# A nanobody against a DUF721 domain-containing protein

The surface this nanobody covers combines a helical face, the exposed edge of a β-strand and the loop that joins them. It belongs to a DUF721 domain-containing protein from Candidatus Yanofskybacteria. All structures here are computed, and each mutation's effect is inferred from a model's assessment of the interface, with nothing measured.

Target sequence: MFKSIGIITEKRKNFFKNRITKDNSVKDAMEEFLNIFFIKEKKLFKNKITVVISGNNLIISAPNKIVANEMAMRIGELTMIFKKKNLLFDRVIIK

Starting nanobody: QVQLQESGGGLVQAGGSLRLSCAASGSISNIYEMGWYRQAPGKEREFVAGINNDGITNYADSVKGRFTISRDNAKNTVYLQMNSLKPEDTAVYYCAVQTILRRRGPGNDFVLYTYWGQGTQVTVSS

Predicted structure:
């Protein structure tokens, strides 16, 4: 029992650590993207652009539809940053 | 939907060459990039090479100078010329196509989809 509990706890620690690392990599990629294309607006949007990883899906929430459209128009540049960081998703939603 | 048909994989000796092909068909008007990824046993799938609608190419560092991606826009086909192959290039190679659609549903404005081919095995013997 205790050995099994210890193994489960260690597996959960590794999963949580890997999830935090991936979350940080996505946040870094988004920061790089915003610095290139939204540098003047970045402070206005800092707490209003959120990213959530759900399985193989990434959900990016923009503060409004104008920002969402601007991000979508530059999707190629965003995905290239993801590729350089080996961040692969089946689906990316910008809402 | 996008359908992908891959070909060109196989067994080759180290130092050899292979050329992969992938033809895209179906709902292809929203494609903005085509490319190749690979997955070796026990590893995560990784980016290999991509080419966008303007012909701009990008490569993983591990393949720069050895692999060349190209496309034939009239055929919606992407090619990967793989030269100077090494045993560490052994993997299943996946064609990938990236599309973007605007959705008129609750909670979604734009959805980027990645469509994957079935994969083709490349085995490089030492």
């Amino acid at each position: 029992m205790f050995k099994s509990i210890g193994i489960i706890t260690e597996k959960r620690k590794n999963f949580f650590k890997n999830r935090i690392t991936k979350d940080n990599s996505v946040k870094d990629a988004m920061e790089e993207f915003l610095n290139i294309f939204f540098i003047k607006e970045k402070k206005l949007f800092k707490n209003k652009i959120t990213v959530v990883i759900s399985g193989n899906n990434l959900i990016i929430s923009a503060p409004n539809k104008i920002v969402a459209n601007e991000m979508a128009m530059r999707i190629g540049e965003l995905t290239m940053i993801f590729k350089k960081k080996n961040l692969l998703f089946d689906r990316v939603i910008i809402k | 939907q996008v359908q992908l048909q891959e070909s060109g994989g196989g067994l080759v000796q180290a130092g050899g060459s292979l050329r992969l092909s992938c033809a895209a068909s179906g709902s292809i008007s929203n494609i903005y990039e085509m490319g190749w990824y690979r997955q070796a046993p026990g590893k995560e799938r990784e980016f290999v090479a991509g080419i966008n609608n303007d012909g701009i190419t990008n490569y993983a560092d591990s393949v720069k100078g050895r692999f060349t991606i190209s496309r034939d826009n009239a055929k919606n086909t992407v090619y990967l010329q793989m030269n100077s192959l090494k045993p560490e290039d052994t993997a299943v190679y996946y064609c990938a196509v990236q599309t973007i659609l605007r959705r008129r549903g609750p909670g979604n404005d734009f959805v980027l989809y990645t469509y994957w081919g079935q994969g083709t095995q490349v085995t490089v013997s030492s």

Numbering runs sequentially along each chain, without an antibody numbering scheme. Mutations are always in the binder, and each candidate is compared with the baseline, the best design up to that point.

## CDR3 along the target's strand

The binder's D109, in CDR3, rests against the target's K95. Is D109Q a gain-of-affinity mutation?

No, predicted affinity is essentially unchanged, and the baseline stays. Glutamine keeps the K95 contact and also reaches the target's I93, so a negative charge seems dispensable here.

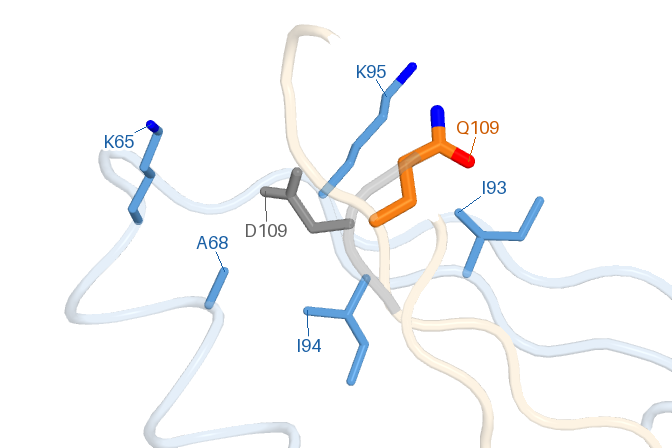
D109Q near the target's K65, I93 and K95, with the old side chain gray, the new one orange and target residues blue. Throughout, dashed lines are the polar contacts of just the one model drawn; the text follows the consensus of the predictions, so the two can differ.

Next door, F110 lies against the target's A68, N69 and A72, while its backbone hydrogen-bonds to I94. How does F110Y rate as a modification?

It is most likely neutral for predicted binding and is not kept. Tyrosine gains a hydrogen bond to the target's N69 and loses the A68 contact, perhaps an even trade.

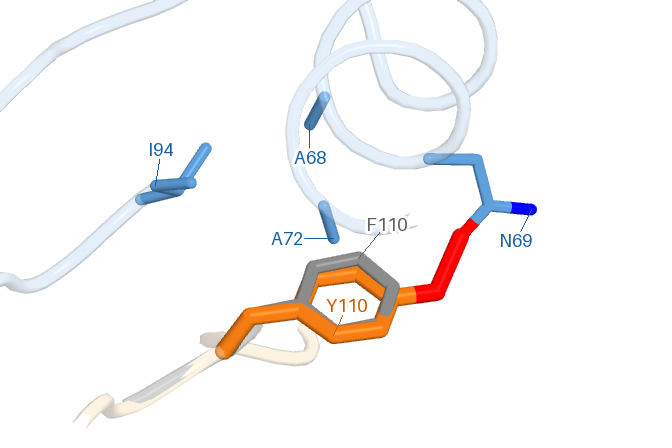
F110Y with the target's A68, N69, A72 and I94.

G107, also in CDR3, only grazes the target's K95. How would a binder differing only by G107S compare?

Its predicted affinity is higher, and it becomes the baseline. Residue 107 now makes a backbone hydrogen bond to the target's K65. Since that bond does not use serine's side chain, the benefit may come from replacing a flexible glycine and steadying the loop.

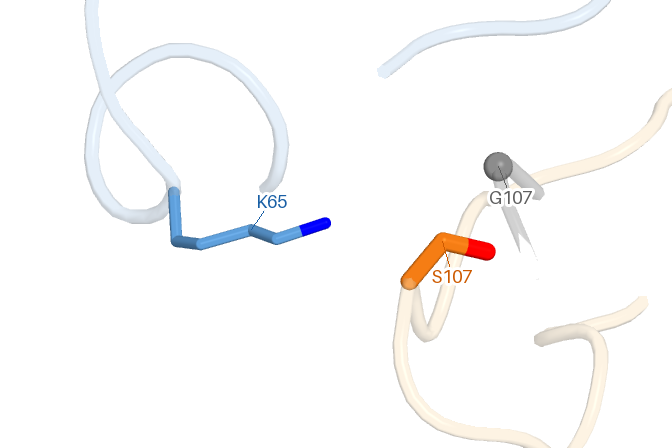
G107S beside the target's K65, with the old binder laid onto the new pose.

## CDR1 and CDR3 around the helical face

Y32 in CDR1 touches the target's I75 and G76, and V111 in CDR3 touches its I93. Is it true that Y32E/V111F binds about as well as the baseline?

No, it is predicted to bind far worse and is dropped. F111 still meets I93, but E32 finds no stable partner. The binder's I100 also loses the target's A72 and I75, and D109 loses I93. A charged glutamate may suit the nonpolar patch poorly, or phenylalanine may displace CDR3, but neither mutation is tested alone.

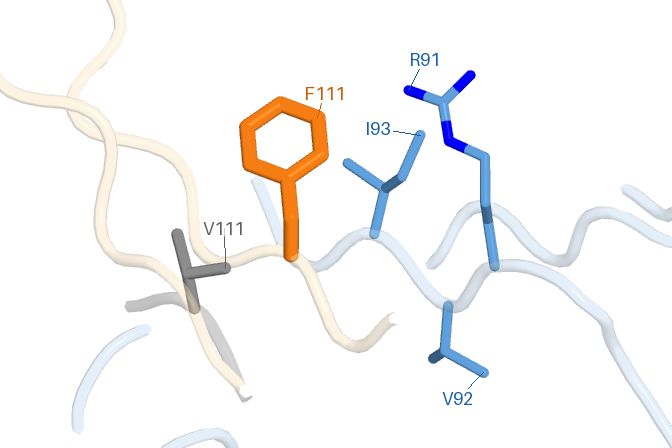
V111F with the target's R91, V92 and I93.

F110 still sits against the target's A68, N69 and A72. Does F110W weaken or strengthen binding?

It strengthens predicted binding and joins G107S in the baseline. Tryptophan hydrogen-bonds to the target's N69, lies on A72 and keeps the backbone bond to I94. Tyrosine bonded to N69 too, without benefit, so the broader ring may simply fit this part of the helix better.

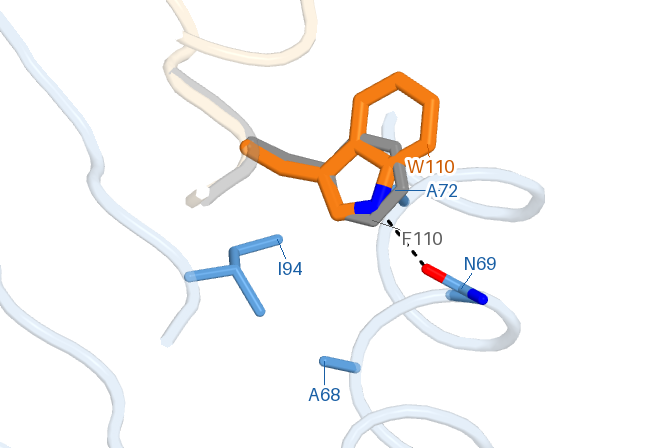
F110W with the target's A68, N69, A72 and I94.

Y32 touches the target's I75 and G76, while R102 in CDR3 hydrogen-bonds to its N69. Is Y32H/R102K a gain-of-affinity pair?

Yes, predicted affinity improves, and both mutations are carried forward. H32 keeps only the I75 contact, and K102 hardly reaches N69. These sparser contacts do not explain the gain, and neither mutation can be credited separately.

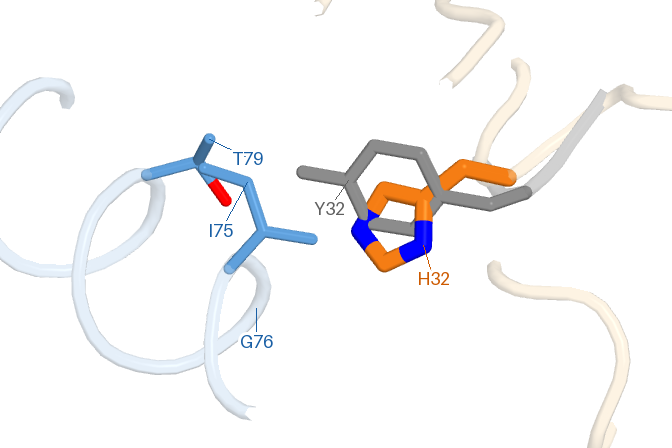
Y32H with the target's I75, G76 and T79.

L112 in CDR3 nestles against the target's I75 and V92 and shares a backbone hydrogen bond with V92. How does L112F rate?

It is most likely harmful to predicted binding, so leucine stays. Phenylalanine keeps those contacts and adds the target's T79, while the binder's N58 meets M80. The bulky ring may shift how the binder sits between helix and strand, which shows that more contact need not mean a better fit.

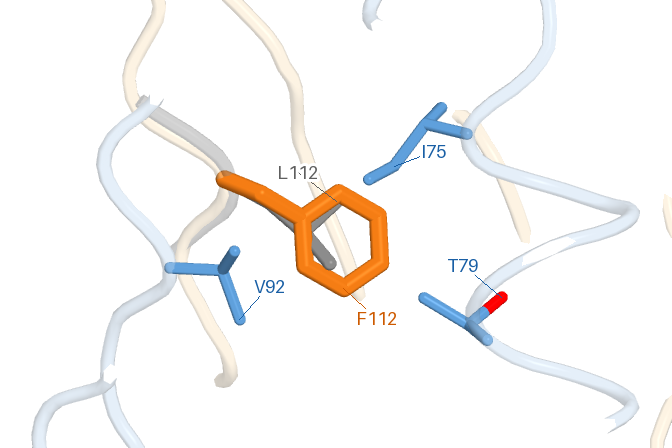
L112F with the target's I75, T79 and V92.

E33 in CDR1 forms a salt bridge with the target's K83. How would the baseline compare if it carried E33K?

Its predicted affinity would be far lower, so E33 stays. The new lysine sits close to K83, replacing attraction with two neighboring positive charges. Losing the bridge and adding repulsion probably both contribute.

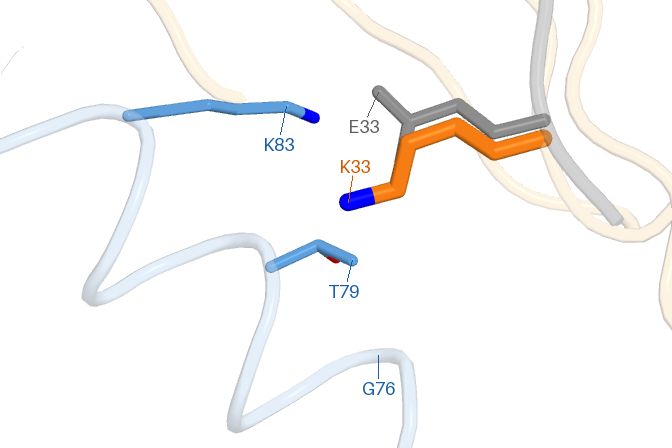
E33K with the target's G76, T79 and K83.

## The length of CDR3 against strand and loop

S107 makes a backbone hydrogen bond to the target's K65. Is it true that S107Y and the baseline bind about equally?

Yes, the prediction is about the same, and serine stays. Tyrosine has no lasting contact with the target, so the K65 bond appears optional. Both residues restrict the backbone more than glycine does, which fits the idea of a steadier loop.

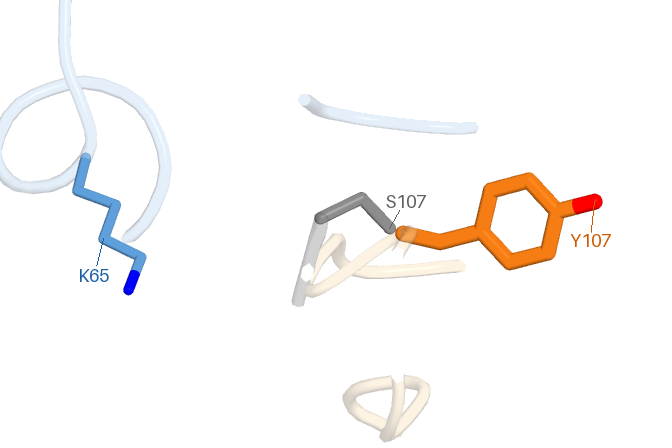
S107Y beside the target's K65.

L112 lies against the target's I75 and V92. Does L112V weaken or strengthen binding?

It weakens predicted binding and is set aside. Valine keeps both partners and the backbone bond to V92, so the contacts offer no explanation. Its branch close to the backbone may fit awkwardly here.

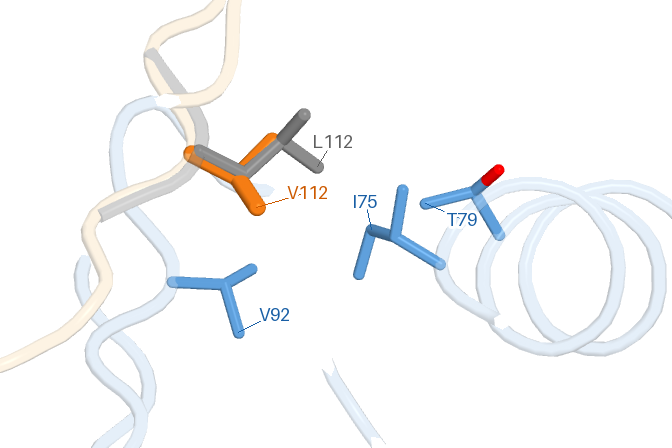
L112V with the target's I75, T79 and V92.

T114 in CDR3 hydrogen-bonds to the backbone of the target's F89, and it both touches D90 and pairs with its backbone. Is T114L a gain-of-affinity mutation?

No, it reduces predicted affinity, and threonine stays. Of those contacts only the backbone bond to D90 survives, although the binder's W116 gains the target's L88. Leucine has no hydroxyl to offer the F89 backbone, which probably accounts for the loss.

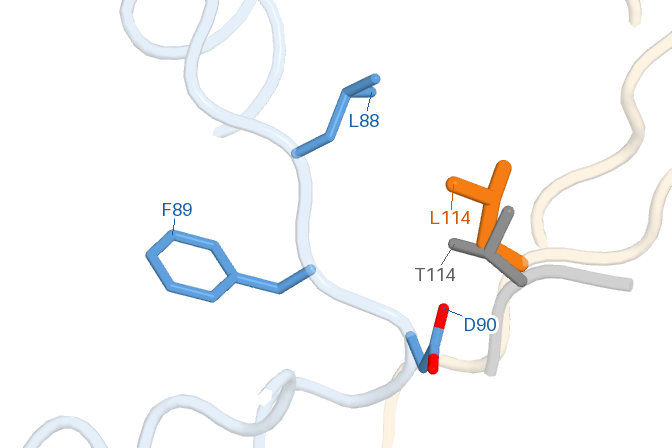
T114L with the target's L88, F89 and D90.

In the current baseline, D109 forms a salt bridge with the target's K65 and rests on I93 and K95. How does D109E rate?

It is most likely neutral for predicted binding and is not adopted. Glutamate keeps I93 and K95 but loses the bridge, while the binder's N108 comes against K65. Together with the glutamine result, this suggests a position tolerant of different polar side chains.

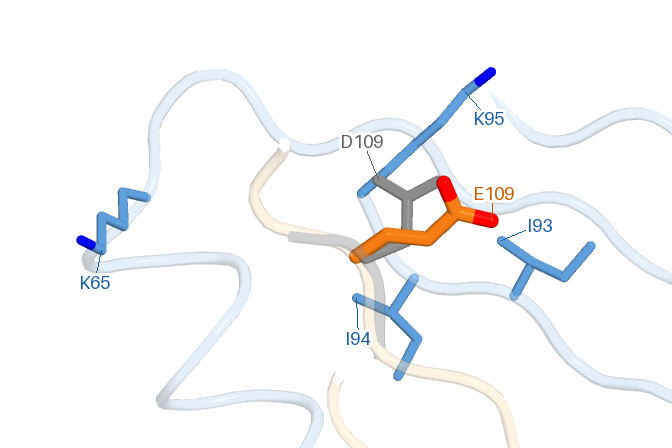
D109E with the target's K65, I93, I94 and K95.

## CDR2 at the helix, and the groove beside the strand

N58 in CDR2 only brushes the target's M80 and K83. How would a binder differing only by N58H compare?

Its predicted affinity is comparable, so the baseline stands. Histidine settles against M80, but this contact at the rim of the interface seems to add little.

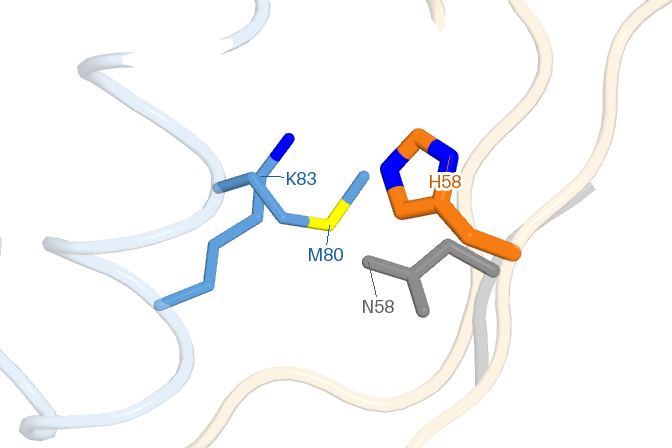
N58H with the target's M80 and K83.

V111 rests on the target's R91 and I93. Is it true that V111L binds about as well as the baseline?

Yes, the two are predicted to bind about equally, and valine stays. Leucine keeps R91 and lets go of I93, suggesting some freedom for aliphatic side chains on this face of the strand.

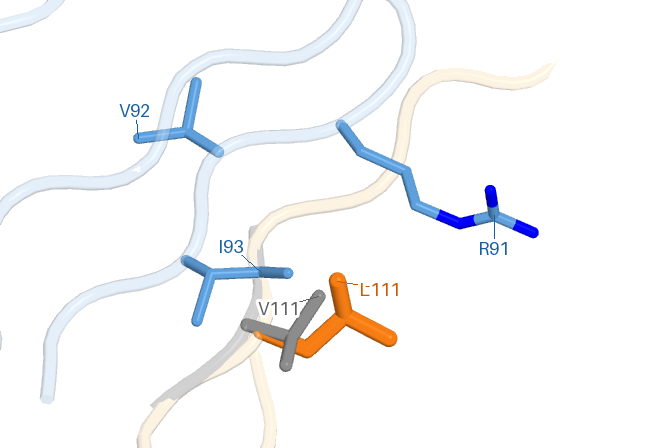
V111L with the target's R91, V92 and I93.

L112 contacts the target's I75 and V92 through its side chain. Does L112G weaken or strengthen binding?

It does neither: predicted binding holds steady, and leucine stays. Glycine keeps only the backbone bond to V92. The binder's I100 loses the target's A72 and I75, and V111 loses I93. In exchange, the binder's F47 and N58 meet the target's M80, and Q98 hydrogen-bonds to K83. The binder seems to resettle in a way that compensates, so an ill-fitting side chain here may cost more than having none.

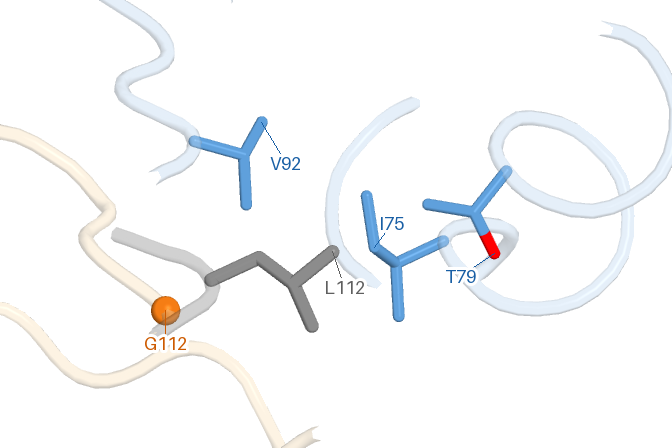
L112G with the target's I75, T79 and V92.

H32 touches the target's I75, and L112 touches both I75 and V92. Is H32Y/L112F a gain-of-affinity pair?

No, predicted affinity falls, and the baseline is retained. Y32 keeps I75, while F112 contacts the target's A72, I75, V92 and I94. L112F was already unfavorable alone, so it is the likely cause, and restoring tyrosine does not rescue it.

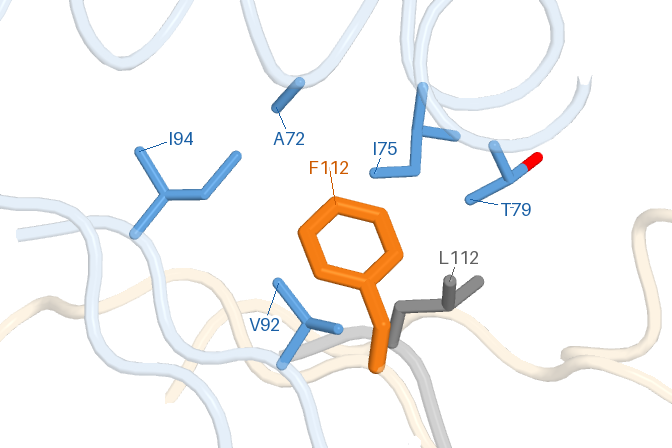
L112F with the target's A72, I75, T79, V92 and I94.

## The whole interface

The best design overall carries Y32H/R102K/G107S/F110W. It is predicted to bind far better than the starting nanobody, and its interface is modelled with confidence.

Final nanobody: QVQLQESGGGLVQAGGSLRLSCAASGSISNIHEMGWYRQAPGKEREFVAGINNDGITNYADSVKGRFTISRDNAKNTVYLQMNSLKPEDTAVYYCAVQTILKRRGPSNDWVLYTYWGQGTQVTVSS

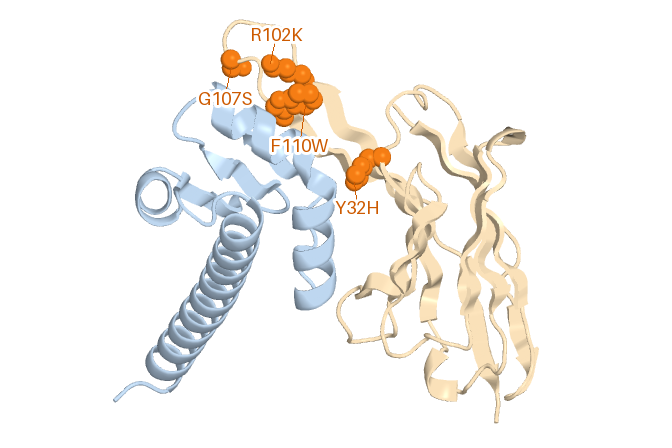
The final complex, with the target pale blue, the binder pale orange and the side chains that differ from the start as orange spheres.

What does this target want from a binder? The predictions favor a CDR3 that runs along its strand edge, with backbone bonds from binder positions 110, 112 and 114 to the target's I94, V92 and D90. Tryptophan is preferred at 110, over the target's N69 and A72, and threonine at 114, where a hydroxyl can reach the F89 backbone. At 107, serine does better than glycine, and tyrosine does about as well as serine.

On the helical face, the predictions favor an acidic side chain at 33, opposite the target's K83. The binder's H32, I100 and L112 cover the target's I75, with histidine at 32 favored as a pair with K102. The framework residues Y37 and R45 lie against the target's L88 throughout the comparison of first and final designs, though neither is varied.

Positions 58, 109 and 111 tolerate the modest single changes tried. The predictions argue against lysine at 33, leucine at 114, the Y32E/V111F pair, and phenylalanine or valine at 112, where only glycine matches leucine.